The target is the tRNA(fMet)-specific endonuclease VapC from Cyanophyceae: MRGDLTRLLCIDTSVWIPYLVPEVYQLQARTLLTEALSLNLRLVSPAFAWAEVGSVLRKKTRLGVITTEEAQGFFEDFCELPIDYIEEEVIRTRTWEIAEQYGLSTLYDAAFLACAEITSAEFWTADAALVRQLTPRPVYLREIGEMNVVI

The starting design is a 92-residue minibinder: QRRRRQFRLFALLRHLLFRPGRRDKARIREFIEAARRVPDGSEDEVRAVVDRIARAIRREDGVVPNLASVEPPEDFDLAEQLAQVERDLARI

A model of the two together, with the target as the first chain:
């Protein structure tokens, strides 16, 4: 697979968070995203994703997991990343269809799926519950818990 | 080959540029300058610069990205990519 086509990655917030903050799957998230960033792979995302990442970081501050200063630093790190935020009208229409197809209760996950589908990107998530809901599994779906971390 | 080592050099510089946490911008600039001399250098000179950057990464992060099996894009040009790394460093 690697080297045949330009790879595009659509990275779920559940993967960005362990990339930034020490928690479960940090090794896998760091392995994936260090490689992607080092190789200058194109990162695509729905336009709201920065706000979603920021909101999770603020929640971790309220729970005492990280300090306010740490959360601000992680958010600044995230905002410096070379992410291509996709704002196409077709994503909105496709988001609604995907949510209906899989019975998703909100549009946020469906928007990531639509973004990946429209751009022909891999969609990476750490959310096992989401993966279970996506039946039949989209061919572009990647679950970070299934990674081999040894190359 | 030399081309794969040059690509690894570029990839390690991007790691230093975008990794989470504080950046030593002056040190990254020094690595960029050393890398600019590599297109005309021997394979030993390329390897020395790669090893220098990898040691810095290992000291700070404990692990170095393993990119040994990755083929460079067909249009990879180290000089062009170093110019882009320098522009990105100035931006952040």
């Amino acid at each position: 697979m690697r080297g045949d086509l330009t790879r595009l990655l659509c990275i779920d917030t559940s993967v960005w968070i362990p990339y930034l903050v020490p928690e479960v799957y940090q090794l896998q998230a760091r392995t994936l995203l260090t490689e992607a960033l080092s190789l200058n792979l194109r990162l695509v995302s729905p336009a709201f994703a920065w706000a979603e990442v920021g909101s999770v970081l603020r929640k971790k501050t309220r729970l005492g997991v990280i300090t306010t200063e740490e959360a601000q630093g992680f958010f600044e790190d995230f905002c410096e990343l070379p992410i291509d935020y996709i704002e196409e009208e077709v994503i909105r229409t496709r988001t609604w269809e995907i949510a209906e197809q899989y019975g998703l209760s909100t549009l946020y996950d469906a928007a990531f799926l639509a973004c990946a589908e429209i751009t022909s990107a891999e969609f990476w998530t750490a959310d096992a519950a989401l993966v279970r809901q996506l039946t039949p599994r989209p061919v572009y779906l990647r679950e970070i818990g299934e990674m081999n971390v040894v190359i | 080959q030399r081309r794969r080592r040059q690509f690894r050099l570029f990839a390690l510089l991007r790691h230093l540029l975008f990794r989470p946490g504080r950046r030593d911008k002056a040190r990254i600039r020094e690595f960029i300058e050393a890398a600019r001399r590599v297109p005309d250098g021997s394979e030993d000179e390329v390897r020395a610069v790669v090893d220098r950057i990898a040691r810095a990464i290992r000291r700070e992060d404990g692990v170095v990205p393993n990119l040994a099996s990755v083929e460079p894009p067909e249009d990879f040009d180290l000089a062009e990519q170093l110019a882009q790394v320098e522009r990105d460093l100035a931006r952040i």

The site centres on a helical stretch of the target that carries T34, E35, L37, S38 and L39 and leads into a loop at N40. Target residues Y19, D77, E80 and P82 extend this surface. The binder lays its first helix across the site, with further contacts from the loop after that helix, a later loop that includes P65 to V70, and its C-terminal residue.

All the structures here are computed, and each effect on binding is a judgement drawn from how a model rates the predicted interface, not a measurement.

## Round 1: A11L

Binder A11, in the first helix, rests against target S38. With A11L applied, binding is predicted to be greatly reduced, and the starting design stays.

The model cannot place this variant on the target with confidence. Alanine's methyl group lets helices approach closely, so the larger leucine probably holds them apart.

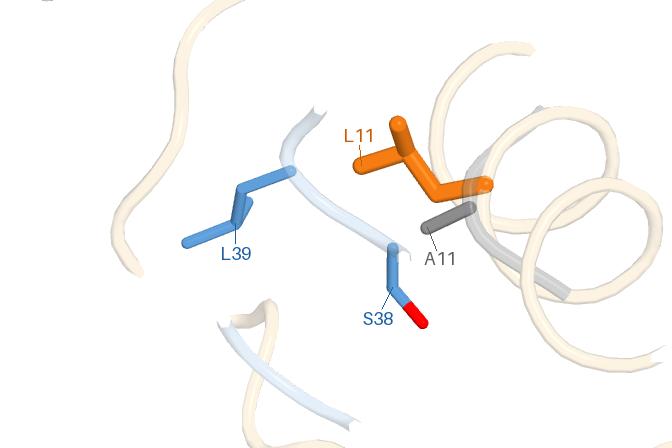
A11L beside target S38 and L39, with the old side chain in gray, the new one in orange and target residues in blue. Dashes in these pictures mark polar contacts in a single prediction; the description keeps to bonds found in a majority of the models.

## Round 2: I53V and S69D

Binder I53 lies in the third helix and S69 in the later loop, and neither keeps up a contact with the target. When binding is examined for the I53V and S69D variant, the computed result is a large gain over the starting design. Both changes are carried forward.

Neither new residue makes a consistent contact either, but binder L67 now meets target E35 and S38. The aspartate may reposition its loop, or its negative charge may suit nearby target R2, while the smaller valine could alter how the binder's helices fit together. Because the changes arrive together, neither can take the credit.

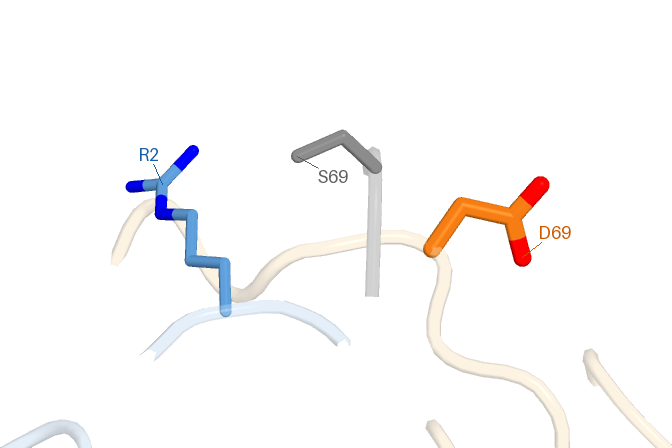
S69D, shown with target R2.

## Round 3: F7K and L67I

In the best design so far, F7 in the first helix lies against target L5 and L39, and loop residue L67 against target E35 and S38. If F7K and L67I are introduced, binding is expected to weaken, so neither is kept.

K7 only grazes target L39 and loses L5, while I67 sits against target S38 and L39. Trading an aromatic ring for a charged side chain beside leucines is a plausible cost, though the isoleucine may contribute too.

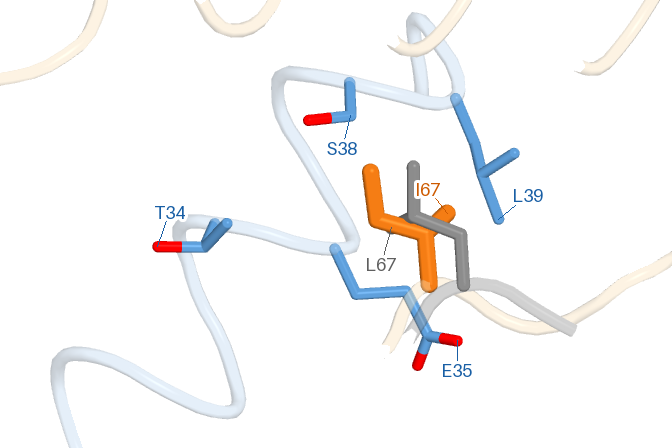
L67I, shown with target T34, E35, S38 and L39.

## Round 4: F18I and L67Q

Binder F18, at the end of the first helix, contacts target P82, and binder L67 contacts target E35 and S38. After F18I and L67Q, predicted binding deteriorates sharply, and the pair is dropped.

No reliable bound arrangement emerges. Aromatic rings stack well against proline, which isoleucine cannot imitate, and glutamine makes a nonpolar loop contact polar. Either could account for the loss.

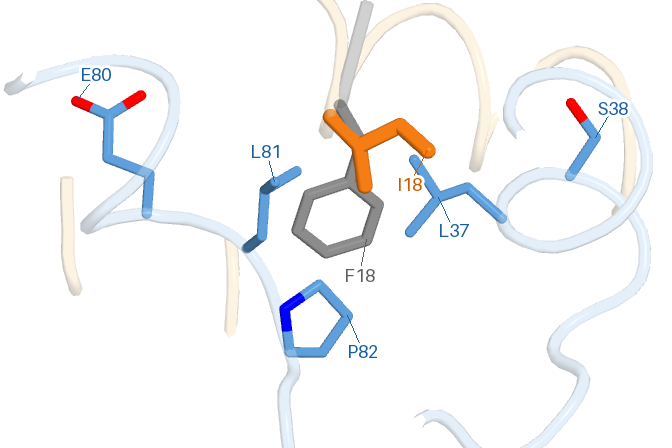
F18I laid onto the earlier design's pose, with target L37, S38, E80, L81 and P82.

## Round 5: F7W

Binder F7 covers the hydrophobic patch formed by target L5 and L39. With F7W applied, modelled binding is much reduced relative to the best design so far, which keeps its phenylalanine.

The variant's position on the target is uncertain, but this time a single change is responsible. Tryptophan is also aromatic and largely hydrophobic, which suggests that size and shape matter here as well.

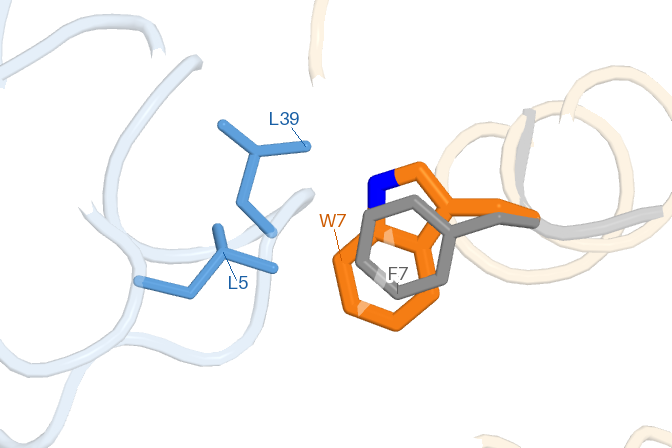
F7W laid onto the earlier design's pose, with target L5 and L39.

## Round 6: F18I and Q81H

Binder F18 leans on target P82, while Q81, in the binder's fourth helix, just brushes target N40. For the F18I and Q81H variant, the binding prediction is a large loss relative to the best design so far. Neither change stays.

The model settles on no convincing complex. F18I has now fared badly with different partners, which casts suspicion on removing the ring, although Q81H is not cleared.

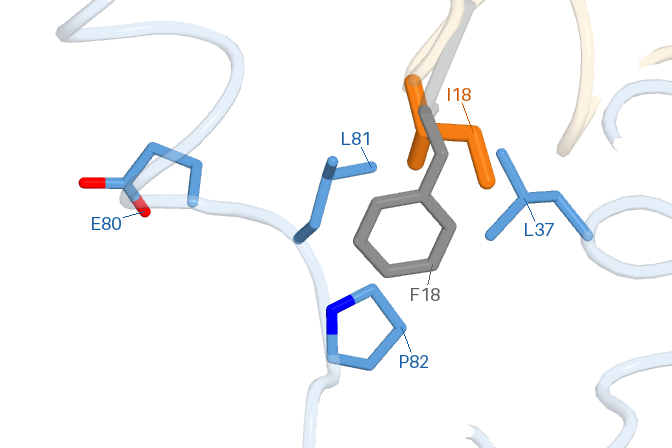
F18I, shown with target L37, E80, L81 and P82.

## Round 7: A11I and L67V

Binder A11 and L67 both touch target S38, and L67 also reaches target E35. If A11I and L67V go into the binder, binding is predicted to weaken greatly, so both are set aside.

There is no dependable placement from which to read new contacts. Isoleucine may crowd target S38, as leucine probably does in round 1, while the shorter valine may fall short of the surface that L67 covers.

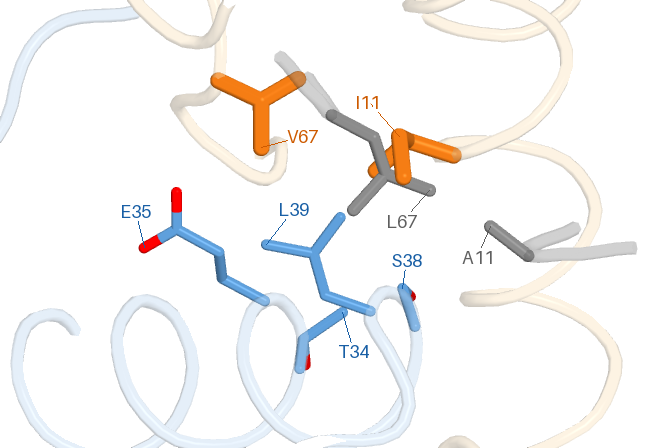
L67V and A11I, shown with target T34, E35, S38 and L39.

## Round 8: R14H and I92L

R14, in the binder's first helix, hydrogen bonds to the backbone of target L37 and to N40, and lies along target S38 and N40. The binder's last residue, I92, touches target E80. After R14H and I92L, computed binding deteriorates severely, and the best design so far is unchanged.

H14 keeps the bond to the L37 backbone and still touches N40, but loses the N40 hydrogen bond and the S38 contact. L92 has no lasting hold on the target. The binder shifts: its P20 gains target D77, while its F10, F18 and L67 part from target N40, P82 and S38, respectively. Histidine may lack the reach to hold the helix as arginine does, though I92L could share the blame.

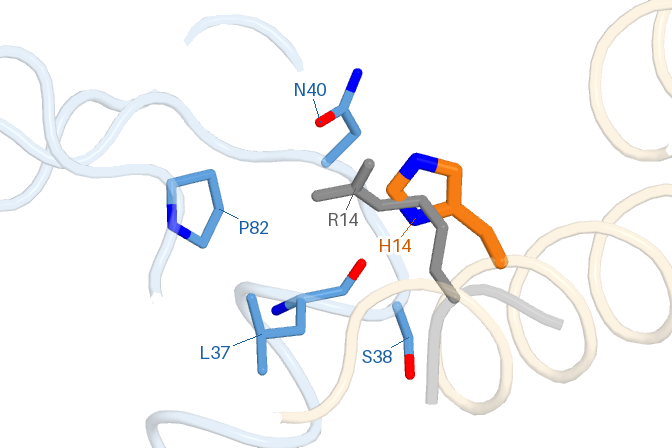
R14H, shown with target L37, S38, N40 and P82.

## Round 9: G21N

Binder G21, in the loop after the first helix, makes a backbone hydrogen bond to target D77. With G21N applied, binding is expected to be far lower, so glycine stays.

The model cannot confidently locate the bound variant. Glycine allows backbone angles that other residues find costly and takes up very little room, so asparagine may strain the turn or crowd the target.

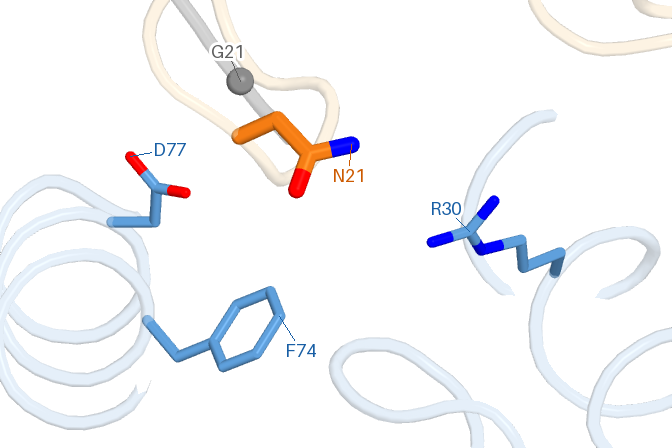
G21N, shown with target R30, F74 and D77.

## Round 10: R8H

Binder R8 belongs to the first helix but has no consistent contact with the target. When the R8H variant is assessed for binding, the result is a predicted gain over the best design so far. R8H is carried forward with I53V and S69D.

H8 does not engage the target either, so its contacts do not explain the gain. One possibility is that removing a positive charge eases repulsion within this arginine-rich helix.

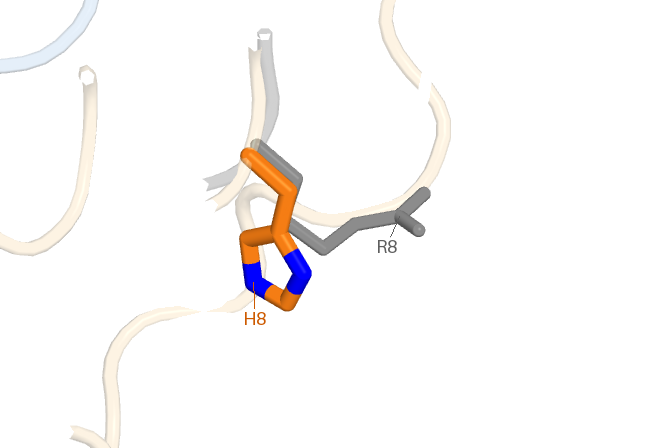
R8H, with no target residue close enough to be drawn.

## Round 11: R14L and R19L

Binder R14 still hydrogen bonds to target N40 and the L37 backbone, while binder R19, in the following loop, only skims target Y19. If R14L and R19L are introduced, the model expects binding to weaken drastically. Both arginines are retained.

No trustworthy complex is found. Leucine's side chain cannot form any of R14's hydrogen bonds, making that change the likelier cause. This agrees with round 8, though neither round changes R14 alone.

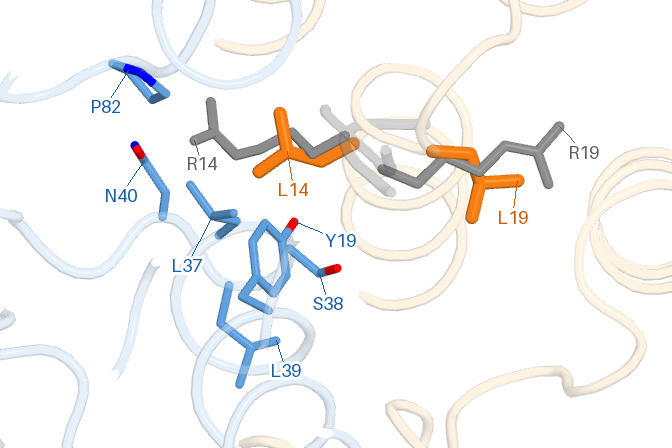
R14L and R19L laid onto the earlier design's pose, with target Y19, L37, S38, L39, N40 and P82.

## Round 12: G21N on the H8 design

G21N is now made in the design carrying H8, where the backbone of binder G21 still bonds to target D77. After this change, predicted binding again deteriorates steeply, and it is not kept.

This time the binder can be placed, and N21 preserves the backbone bond to D77. The contacts therefore do not explain the loss, although strain or crowding in the loop would fit both rounds.

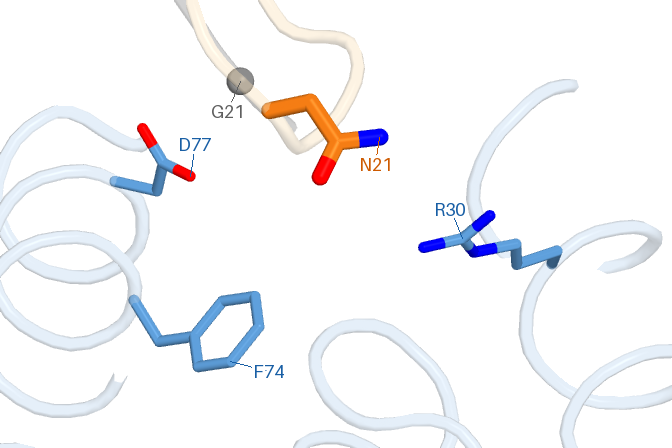
G21N in a close-up with target R30, F74 and D77.

## Round 13: L67E

In the best design so far, binder L67 nestles against target S38 and L39. With L67E applied, computed binding is greatly reduced, and leucine stays.

The variant has no well-defined position on the target. Glutamate would probably have to shed water to sit beside target L39, and it could also be repelled by nearby target E35. Made alone, this change shows that the prediction is sensitive to position 67 itself.

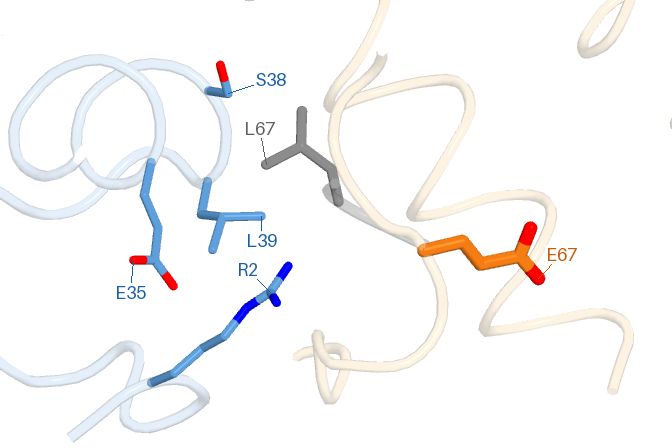
L67E laid onto the earlier design's pose, with target R2, E35, S38 and L39.

## Round 14: A11I and N66L

Binder A11 sits against target S38, and binder N66, in the later loop, makes a backbone hydrogen bond to target R2. For the A11I and N66L variant, modelled binding shows a large loss against the best design so far. The pair is discarded.

The complex is too uncertain to give new contacts. Leucine could in principle keep a backbone bond, though it may reshape the loop. Crowding at position 11 is the simpler inference, since it also fits rounds 1 and 7.

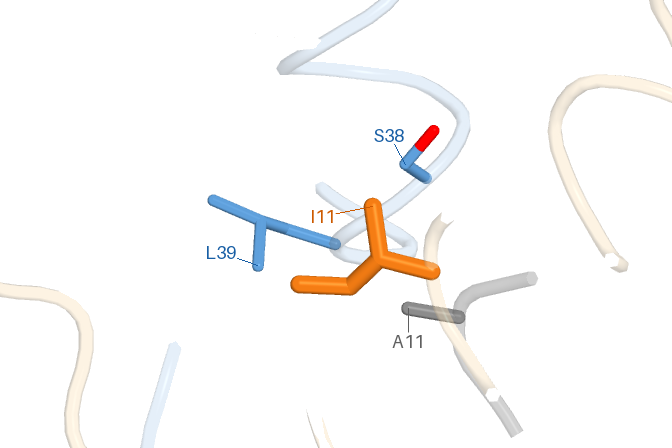
A11I, shown with target S38 and L39.

## Round 15: F18I and L67R

Binder F18 rests on target P82, and binder L67 on target S38 and L39. If F18I and L67R are introduced, binding is predicted to become far weaker, so neither is adopted.

The model again offers no secure placement. Arginine might in principle pair with target E35, but any such benefit appears outweighed by losing the ring at 18, the nonpolar contact at 67, or both.

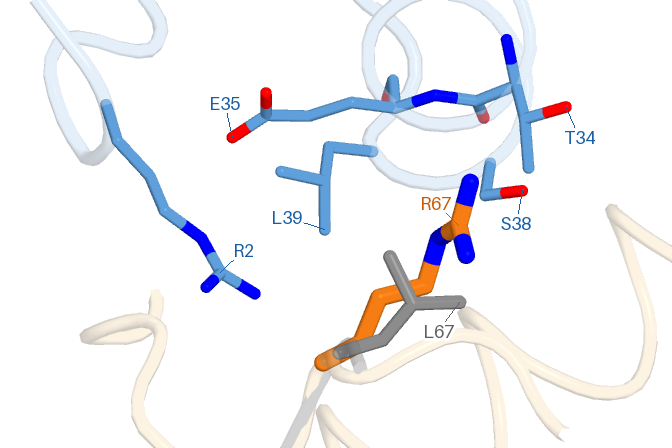
L67R laid onto the earlier design's pose, with target R2, T34, E35, S38 and L39.

## What this target wants

The best design overall comes from round 10, carries R8H, I53V and S69D, and has this sequence: QRRRRQFHLFALLRHLLFRPGRRDKARIREFIEAARRVPDGSEDEVRAVVDRVARAIRREDGVVPNLADVEPPEDFDLAEQLAQVERDLARI

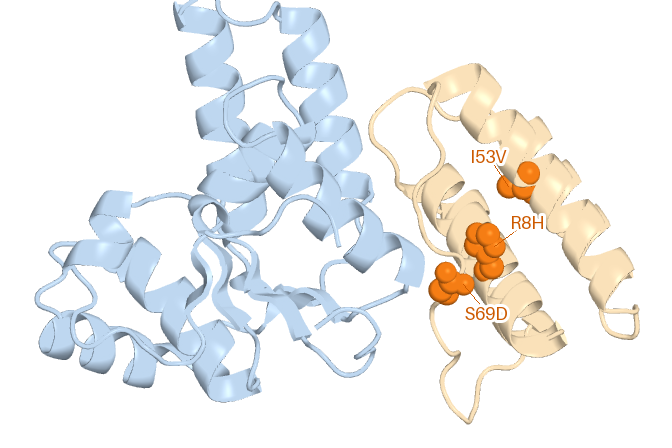
The whole final complex, with the target in pale blue, the binder in pale orange and side chains that differ from the start as orange spheres.

This design is predicted to bind far better than the start, and its interface is modelled with confidence. None of its changed residues holds a steady target contact, so the gains appear indirect.

Along the binder's first helix, the predictions favor phenylalanine at 7 against target L5 and L39, a small alanine at 11 against S38, arginine at 14 to hydrogen bond with N40 and the L37 backbone, and an aromatic ring at 18 against P82. The cases for 14 and 18 rest on paired changes. In the binder's loops, they favor glycine at 21 beside target D77 and leucine at 67 against target S38 and L39.

Around this core, binder F10 meets target N40, binder V70 and P73 meet target L5, binder R23 forms a salt bridge with target D77, and binder R91 and I92 engage target E80.

The predictions argue against extra bulk at 7, 11 and 21, charge at the hydrophobic contacts made by 7 and 67, and giving up the hydrogen bonds at 14 or the ring at 18. They favor keeping this close-fitting face intact and adjusting the positions around and behind it.